# Nanobody substitutions against AlpA, variant by variant

Target, the phage transcriptional regulator AlpA from Pseudomonadota: MHVVHSARPVVPRDRLLRLSDVEAATGCKKSTIYKLMKEGKFPACVRITSRMVAWPETAVLTWVQARIQGQQVA

Starting binder, a nanobody numbered straight along the chain: EVQLVESGGGLVQPGGSLRLSCAASGYTLDDYAVGWYRQAPGKGREFVAAINYKGSTLYADSVKGRFTISRDNSKNTVYLQMNSLRAEDTAVYYCAAYNFDYGDETYWGQGTQVTVSS

Predicted complex (target, then binder):
């Protein structure tokens, strides 16, 4: 016999960003975002519904910051 | 010459307001996204807000409803209106201009100190 503890709610740690949010964060156009994804150079999206995708906020912001900080170090 | 300069930082009491400016010279911001980032002592650089060339915005959850990012292309400037400031907002605020559609050019400002004393 084991006691089933009520799990602590998993606090959503990562907001899901829609395309317009990704465009805001990156400055990229839609076509560029999808091109970079095809090339493996941008975070993968996740499917929300059969017609809708989103991106984890942390992944997108980490990608942006890595590119920005790399340029600034020079 | 190409420059990006932040201004508007300062010392303010909790609950107060500041407006930061991020002005570009030597190029236009029309096709650039501008993001604001902040770094408190002993912490990494944290995303605050971004606005792209079309005016679409994104805010960190910690500042949503208190901060407003805007752009005025006629003045080649992006603003961050900061209301209801809290001690946790104390940091050096940096703006960055970037356009990853073409190339990897990124411009950073020097940073402006915001101190919320309490």
């Amino acid at each position: 016999m084991h006691v089933v503890h009520s799990a602590r709610p998993v606090v959503p740690r990562d907001r899901l960003l829609r395309l317009s949010d990704v465009e805001a964060a990156t400055g990229c156009k839609k076509s560029t975002i999808y091109k970079l994804m095809k090339e493996g150079k941008f975070p993968a999206c996740v499917r929300i519904t059969s017609r809708m995708v989103a991106w984890p906020e942390t992944a997108v912001l980490t990608w942006v910051q890595a590119r920005i900080q790399g340029q600034q170090v020079a | 010459e190409v420059q990006l300069v932040e201004s508007g930082g300062g010392l303010v009491q909790p609950g107060g307001s500041l407006r930061l400016s991020c002005a570009a010279s030597g190029y236009t911001l029309d096709d650039y996204a501008v993001g604001w980032y902040r770094q408190a002592p002993g912490k990494g650089r944290e995303f605050v807000a971004a606005i792209n060339y079309k005016g679409s915005t994104l805010y960190a959850d910690s500042v949503k409803g208190r901060f407003t990012i805007s752009r005025d292309n006629s003045k080649n400037t992006v603003y961050l209106q900061m209301n209801s400031l809290r001690a946790e907002d104390t940091a050096v605020y940096y703006c960055a201009a970037y356009n990853f559609d073409y190339g990897d050019e990124t411009y950073w400002g020097q940073g402006t100190q915001v101190t919320v004393s309490s």

The structures and the binding changes below were all computed by a model; none of them was measured.

## T106S

T106 sat late in CDR3, where it lay against the target's I68 and Q71. The substitution trimmed it to serine.

The likely effect of T106S was stronger binding, by the model's estimate, so it became the new parent. S106 still touched I68 and gained a side-chain hydrogen bond to that residue's backbone, while the contact with Q71 went. The smaller side chain may simply fit better here.

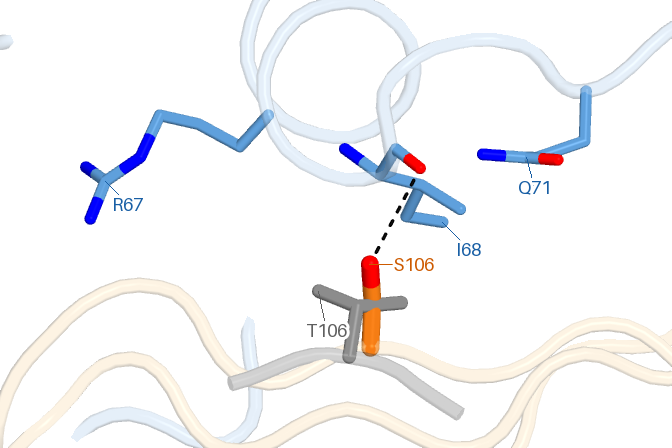
Close-up of T106S with the target's R67, I68 and Q71 (old side chain gray, new one orange, target residues blue). The close-ups each come from a single predicted structure, whose polar contacts are dashed; some don't hold up in repeat predictions, and the text doesn't count them.

## Y53F/S106R

Y53, in CDR2, rested on the target's K29. S106 held I68 through contact and a hydrogen bond to its backbone. This variant changed both.

With Y53F/S106R in place, the target was predicted to be engaged far worse than by the parent, which stayed as it was. F53 still covered K29, and R106 even added hydrogen bonds, to the backbone of R67 and to Q71. One possible reason is that R106 brought positive charge close to R67, but the pair can't be separated.

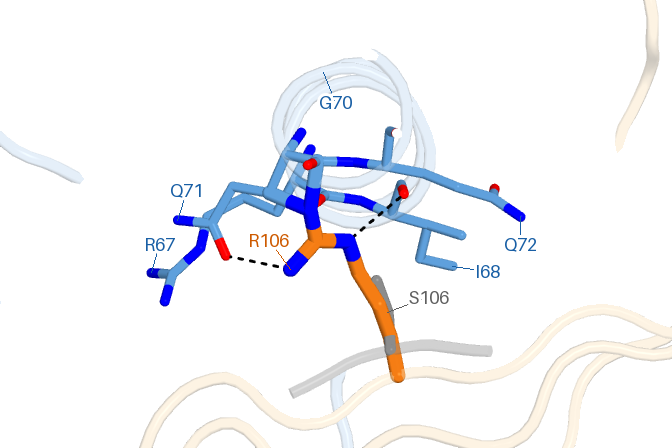
Close-up of S106R with the target's R67, I68, G70, Q71 and Q72.

## F100Y

F100, in the middle of CDR3, lay against C28, W63 and R67 of the target. Tyrosine keeps the ring and adds a hydroxyl.

If we introduced F100Y, what we would see, according to the model, was much looser binding. The parent was kept. The model could not settle where Y100 goes, so its contacts can't be read. The extra polar group may be unwelcome in a spot that F100 filled with a purely nonpolar ring.

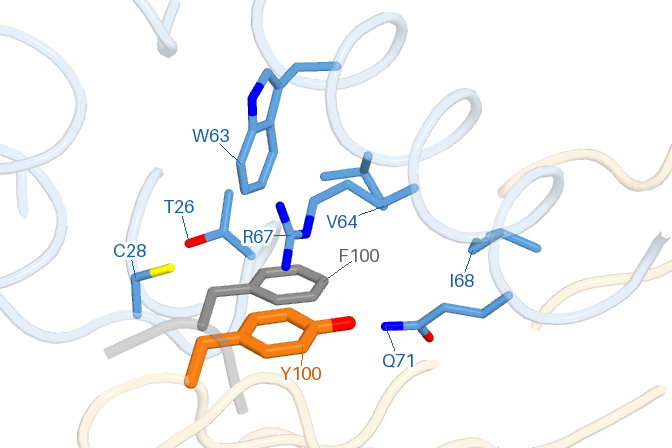
Close-up of F100Y with the target's T26, C28, W63, V64, R67, I68 and Q71.

## S56T/Y98F

S56, in CDR2, touched A24. Y98, in CDR3, lay against T26, V64 and I68, and its side chain hydrogen-bonded to the backbone of A25.

When introduced into this binder, S56T/Y98F was predicted to impair binding, and the parent stood. T56 kept the A24 contact. F98 kept the nonpolar contacts and touched A25, but without a hydroxyl it could no longer make the hydrogen bond. That loss is a plausible cause, though S56T was never tested alone.

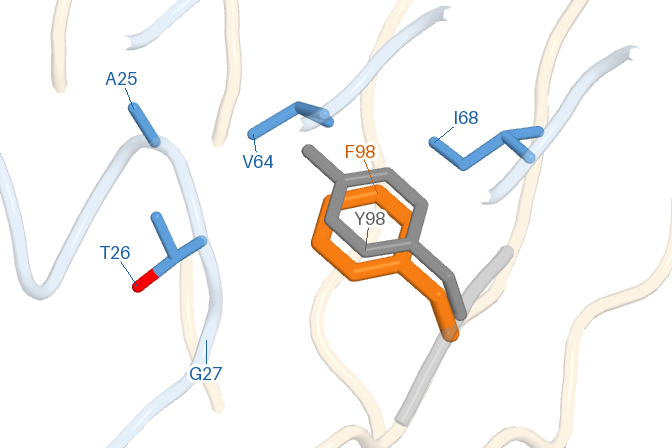
Close-up of Y98F with the target's A25, T26, G27, V64 and I68.

## Y98V

Here Y98 was changed by itself, putting at stake the same contacts with T26, V64 and I68 and the hydrogen bond to A25's backbone.

As for Y98V, the binder ended up binding much worse in the prediction, and the parent was retained. V98 had no reliably modelled position. Valine has neither the aromatic ring nor the hydroxyl, so it probably can't replace either half of what tyrosine did.

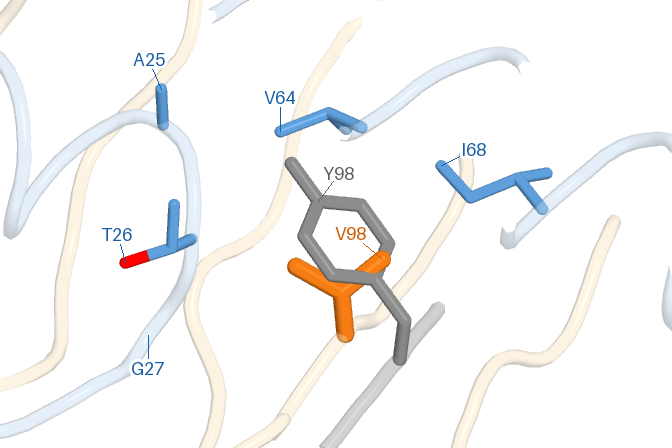
Close-up of Y98V with the target's A25, T26, G27, V64 and I68.

## Y59A/Y107R

Y59, at the end of CDR2, and Y107, near the end of CDR3, had no lasting contact with the target in the parent.

The likely effect of Y59A/Y107R was stronger binding, again as a prediction, and this variant became the parent. A59 made a hydrogen bond to R15 through its own backbone; R107 still touched nothing. The contacts don't show why the pair helped, or which substitution mattered more.

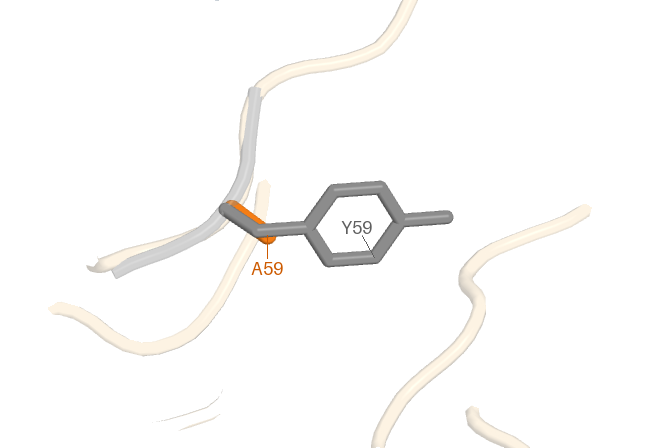
Close-up of Y59A, with no target residue near enough to be drawn.

## Y53L/F100Y

This variant replaced Y53, which rested on K29, and F100, which lay against C28, W63 and R67.

With Y53L/F100Y in place, the target was expected to be engaged far worse than by the parent, which was kept. Neither new side chain could be placed with confidence. F100Y had already been predicted to do serious harm alone, so it may account for much of this; the share of Y53L is unknown.

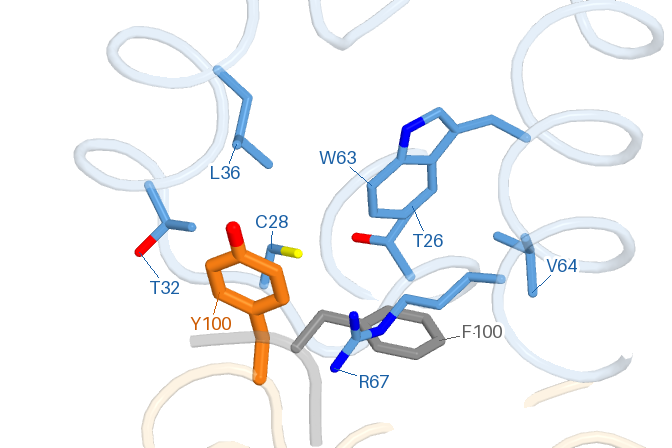
Close-up of F100Y with the target's T26, C28, T32, L36, W63, V64 and R67.

## Y53S

Y53S tested the CDR2 position alone, giving up the tyrosine that covered K29.

If we introduced Y53S, what we would see was roughly steady binding, the model said. The parent was not replaced. S53 had no lasting contact with the target, and the salt bridge between the binder's D101 and K29 disappeared too. The tyrosine's cover over K29 therefore seems to contribute little, perhaps because a lysine side chain is flexible and happy in water.

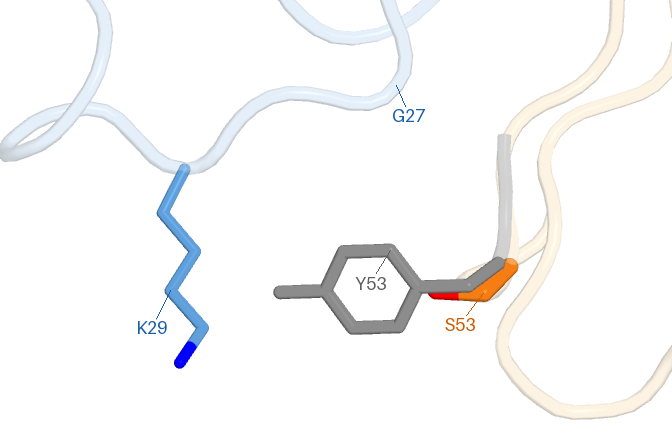
Close-up of Y53S with the target's G27 and K29.

## L58I/F100L

L58, in CDR2, touched L17 and D21. F100 held its usual place against C28, W63 and R67. Both were swapped for other nonpolar residues.

When introduced into this binder, L58I/F100L had about no predicted effect on binding, and the parent stayed. I58 kept L17 and reached A24 and A25 instead of D21; L100 kept W63 and R67 but lost C28. Since both positions stayed nonpolar, the surface may have been satisfied much as before.

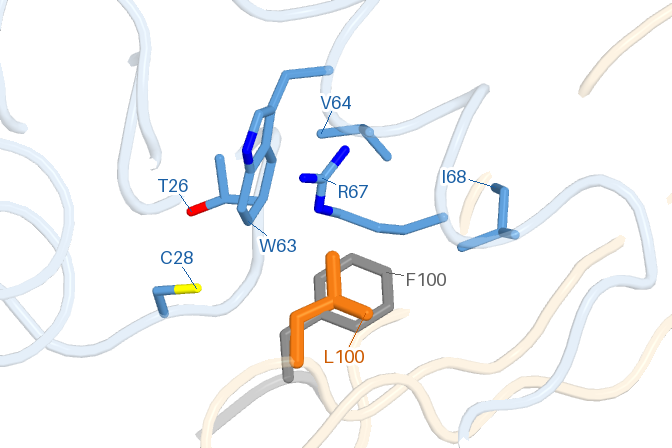
Close-up of F100L with the target's T26, C28, W63, V64, R67 and I68.

## Y98T

Y98 was replaced alone once more, this time by a small residue that keeps a hydroxyl.

As for Y98T, the binder ended up binding much worse, by prediction, and the parent was kept. T98 made a hydrogen bond to the backbone of T26 rather than A25, and of the nonpolar contacts only I68 remained. Salt bridge D104–R67 was lost as well. A hydroxyl without the large ring seems not to be enough.

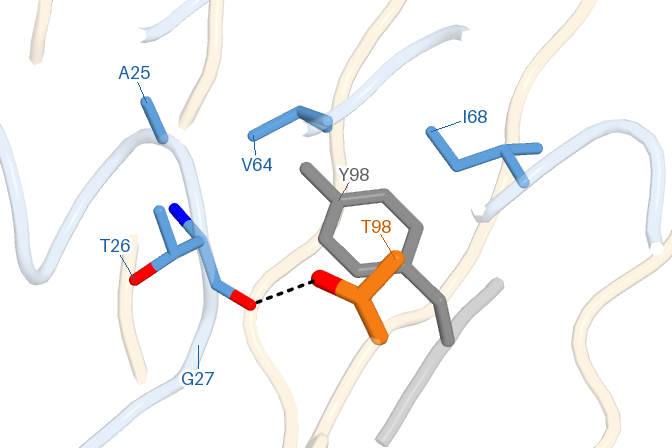
Close-up of Y98T with the target's A25, T26, G27, V64 and I68.

## L58I/F100M

This variant repeated L58I, at the position that touched L17 and D21, and put methionine in place of F100.

The likely effect of L58I/F100M was much weaker binding in the model, so the parent remained. I58 made the same contacts as it had beside L100. M100 touched C28, W63, V64 and R67, more than L100 did. With L58I common to both variants, methionine looks like the poorer choice, but the contacts don't explain why.

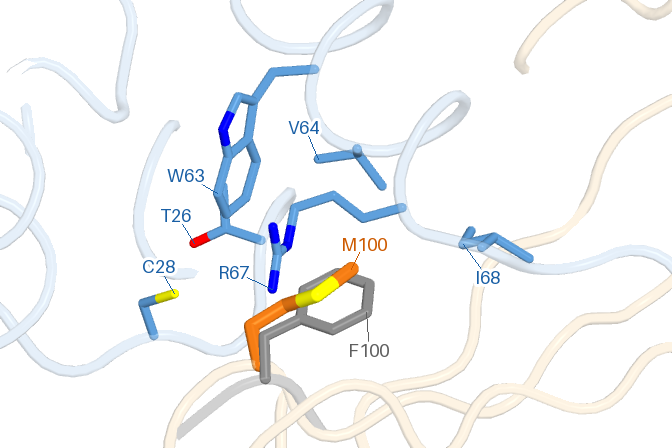
Close-up of F100M with the target's T26, C28, W63, V64, R67 and I68.

## A96I/Y98E

A96, at the start of CDR3, touched I68, next to the area Y98 covered. The variant enlarged the first and gave the second a negative charge.

With A96I/Y98E in place, the target was predicted to be engaged far worse than by the parent, which was retained. I96 stayed on I68, and E98 formed a salt bridge with R67. D101 lost both its salt bridge and its backbone hydrogen bond to K29. A charged side chain probably suits the nonpolar surface of V64 and I68 badly; A96I's part is unresolved.

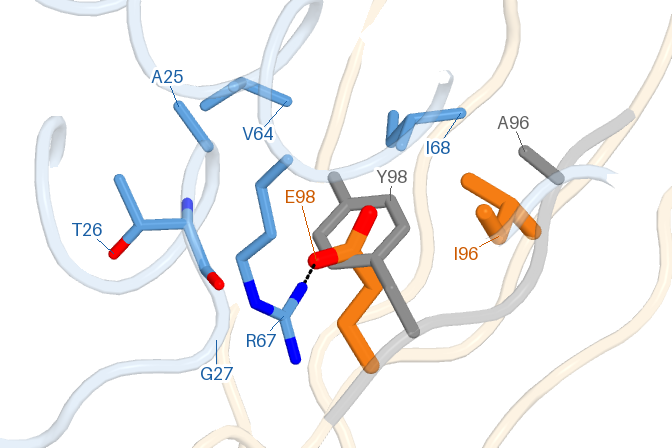
Close-up of A96I and Y98E with the target's A25, T26, G27, V64, R67 and I68.

## A59Y/S106T

This variant restored the starting residues at two positions. A59 hydrogen-bonded to R15 through its backbone, and S106 held I68 by contact and hydrogen bond.

If we introduced A59Y/S106T, what we would see was much looser binding, as modelled. The parent stayed. Y59 kept the backbone bond to R15; T106 lost the one to I68's backbone but touched Q71 and bonded to it through its own backbone. The result agrees with the earlier gain from T106S, though the contacts don't account for its size.

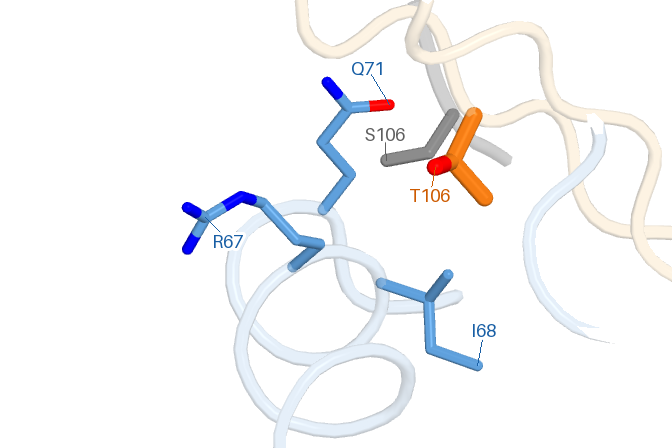
Close-up of S106T with the target's R67, I68 and Q71.

## Y53R/S106L

Y53 rested on K29, and S106 sat against I68 with its hydrogen bond. Both were replaced by larger or differently charged side chains.

When introduced into this binder, Y53R/S106L was predicted to impair binding severely, and the parent was kept. R53 hydrogen-bonded to the backbone of G27 but put its positive charge near K29's. L106 touched I68 without the hydrogen bond. Like charges at K29 are one likely cost; the two substitutions remain entangled.

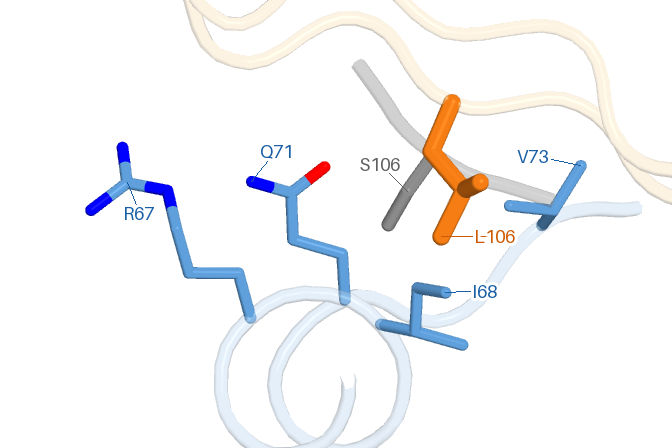
Close-up of S106L with the target's R67, I68, Q71 and V73.

## Y102Q/G103D

Y102, in CDR3, only grazed K29, and its neighbor G103 touched nothing on the target.

As for Y102Q/G103D, the binder ended up binding better in the prediction, and it became the parent. Neither new residue made a lasting contact. F100 gained V64, while D104 lost its salt bridge to R67 and S106 its hydrogen bond to I68. The contacts don't explain the gain; added negative charge in a loop near K29 and R67 might help.

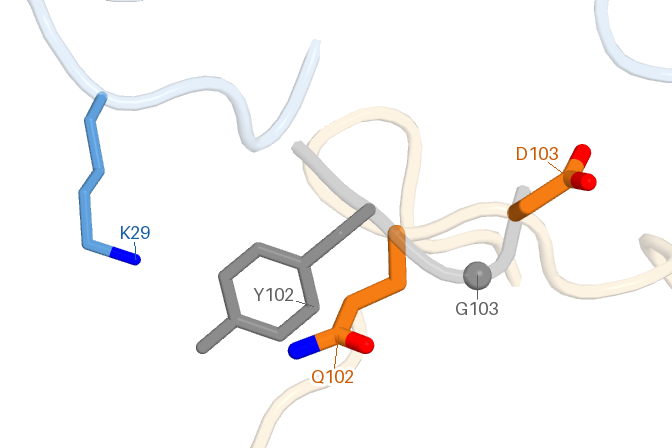
Close-up of Y102Q and G103D with the target's K29.

## Y98N/D101R

Y98 kept its contacts with T26, V64 and I68 and its bond to A25's backbone. D101, also in CDR3, had a salt bridge and a backbone hydrogen bond to K29, another hydrogen bond to T32, and contact with C28.

The likely effect of Y98N/D101R was much weaker binding, the model indicated, so the parent stood. Neither new side chain could be placed reliably. Arginine can't form D101's salt bridge with a lysine, and asparagine lacks tyrosine's ring; either could be to blame.

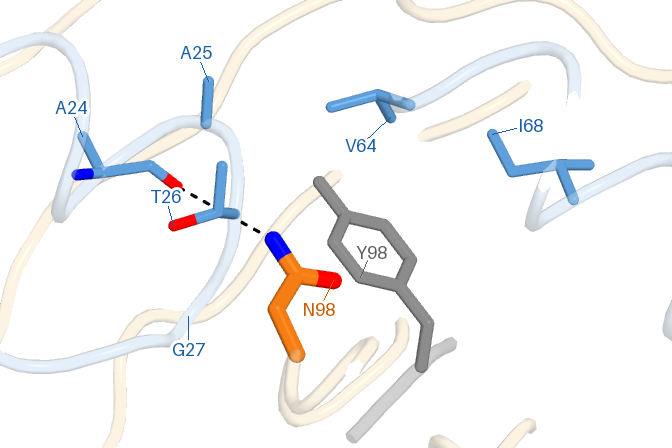
Close-up of Y98N with the target's A24, A25, T26, G27, V64 and I68.

## The best design

The best design was the Y102Q/G103D variant, which also carried T106S, Y59A and Y107R. It was predicted to bind far better than the starting binder.

Final binder: EVQLVESGGGLVQPGGSLRLSCAASGYTLDDYAVGWYRQAPGKGREFVAAINYKGSTLAADSVKGRFTISRDNSKNTVYLQMNSLRAEDTAVYYCAAYNFDQDDESRWGQGTQVTVSS

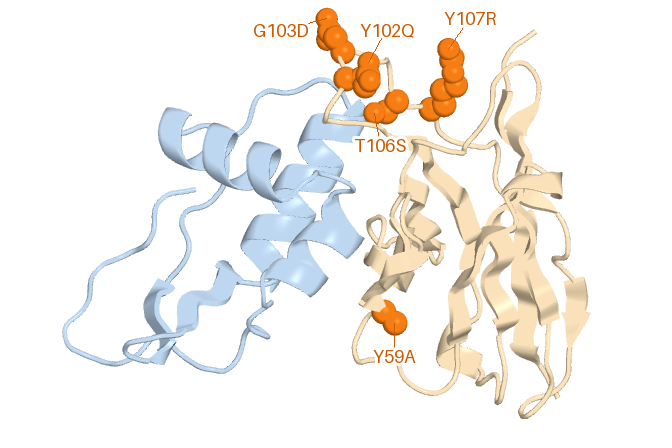
The whole final complex, target pale blue and binder pale orange, with side chains that differ from the start as orange spheres.

## What this target wants from a binder

The predictions favor a CDR3 that covers the nonpolar patch around W63, V64 and I68 and also answers the positive charge of K29. Position 98 is the clearest case: it wants tyrosine, with both ring and hydroxyl. Valine and threonine each failed alone, and phenylalanine, glutamate and asparagine fared worse in pairs.

Position 100 wants a nonpolar side chain, but not just any. Phenylalanine is the safe choice, leucine looked tolerable alongside L58I, methionine did not, and tyrosine is best avoided. Position 101 suits aspartate, which meets K29 and T32; its replacement by arginine was tried only together with Y98N.

At position 106 the predictions favor small serine over threonine, and arginine and leucine did badly in pairs. Position 53 is forgiving, since serine did about as well as tyrosine, but arginine beside K29 is a doubtful choice. Alanine at 59, arginine at 107, and the Q102 and D103 pair came with gains that the contacts don't explain, so they are better kept than reasoned from.

In CDR2 and the framework, N52 on E23 and A24, L58 on L17 and D21, and D61 in a salt bridge with R15 support the edge of the interface. N52 and D61 were never varied, so keeping them is a cautious default rather than a tested lesson.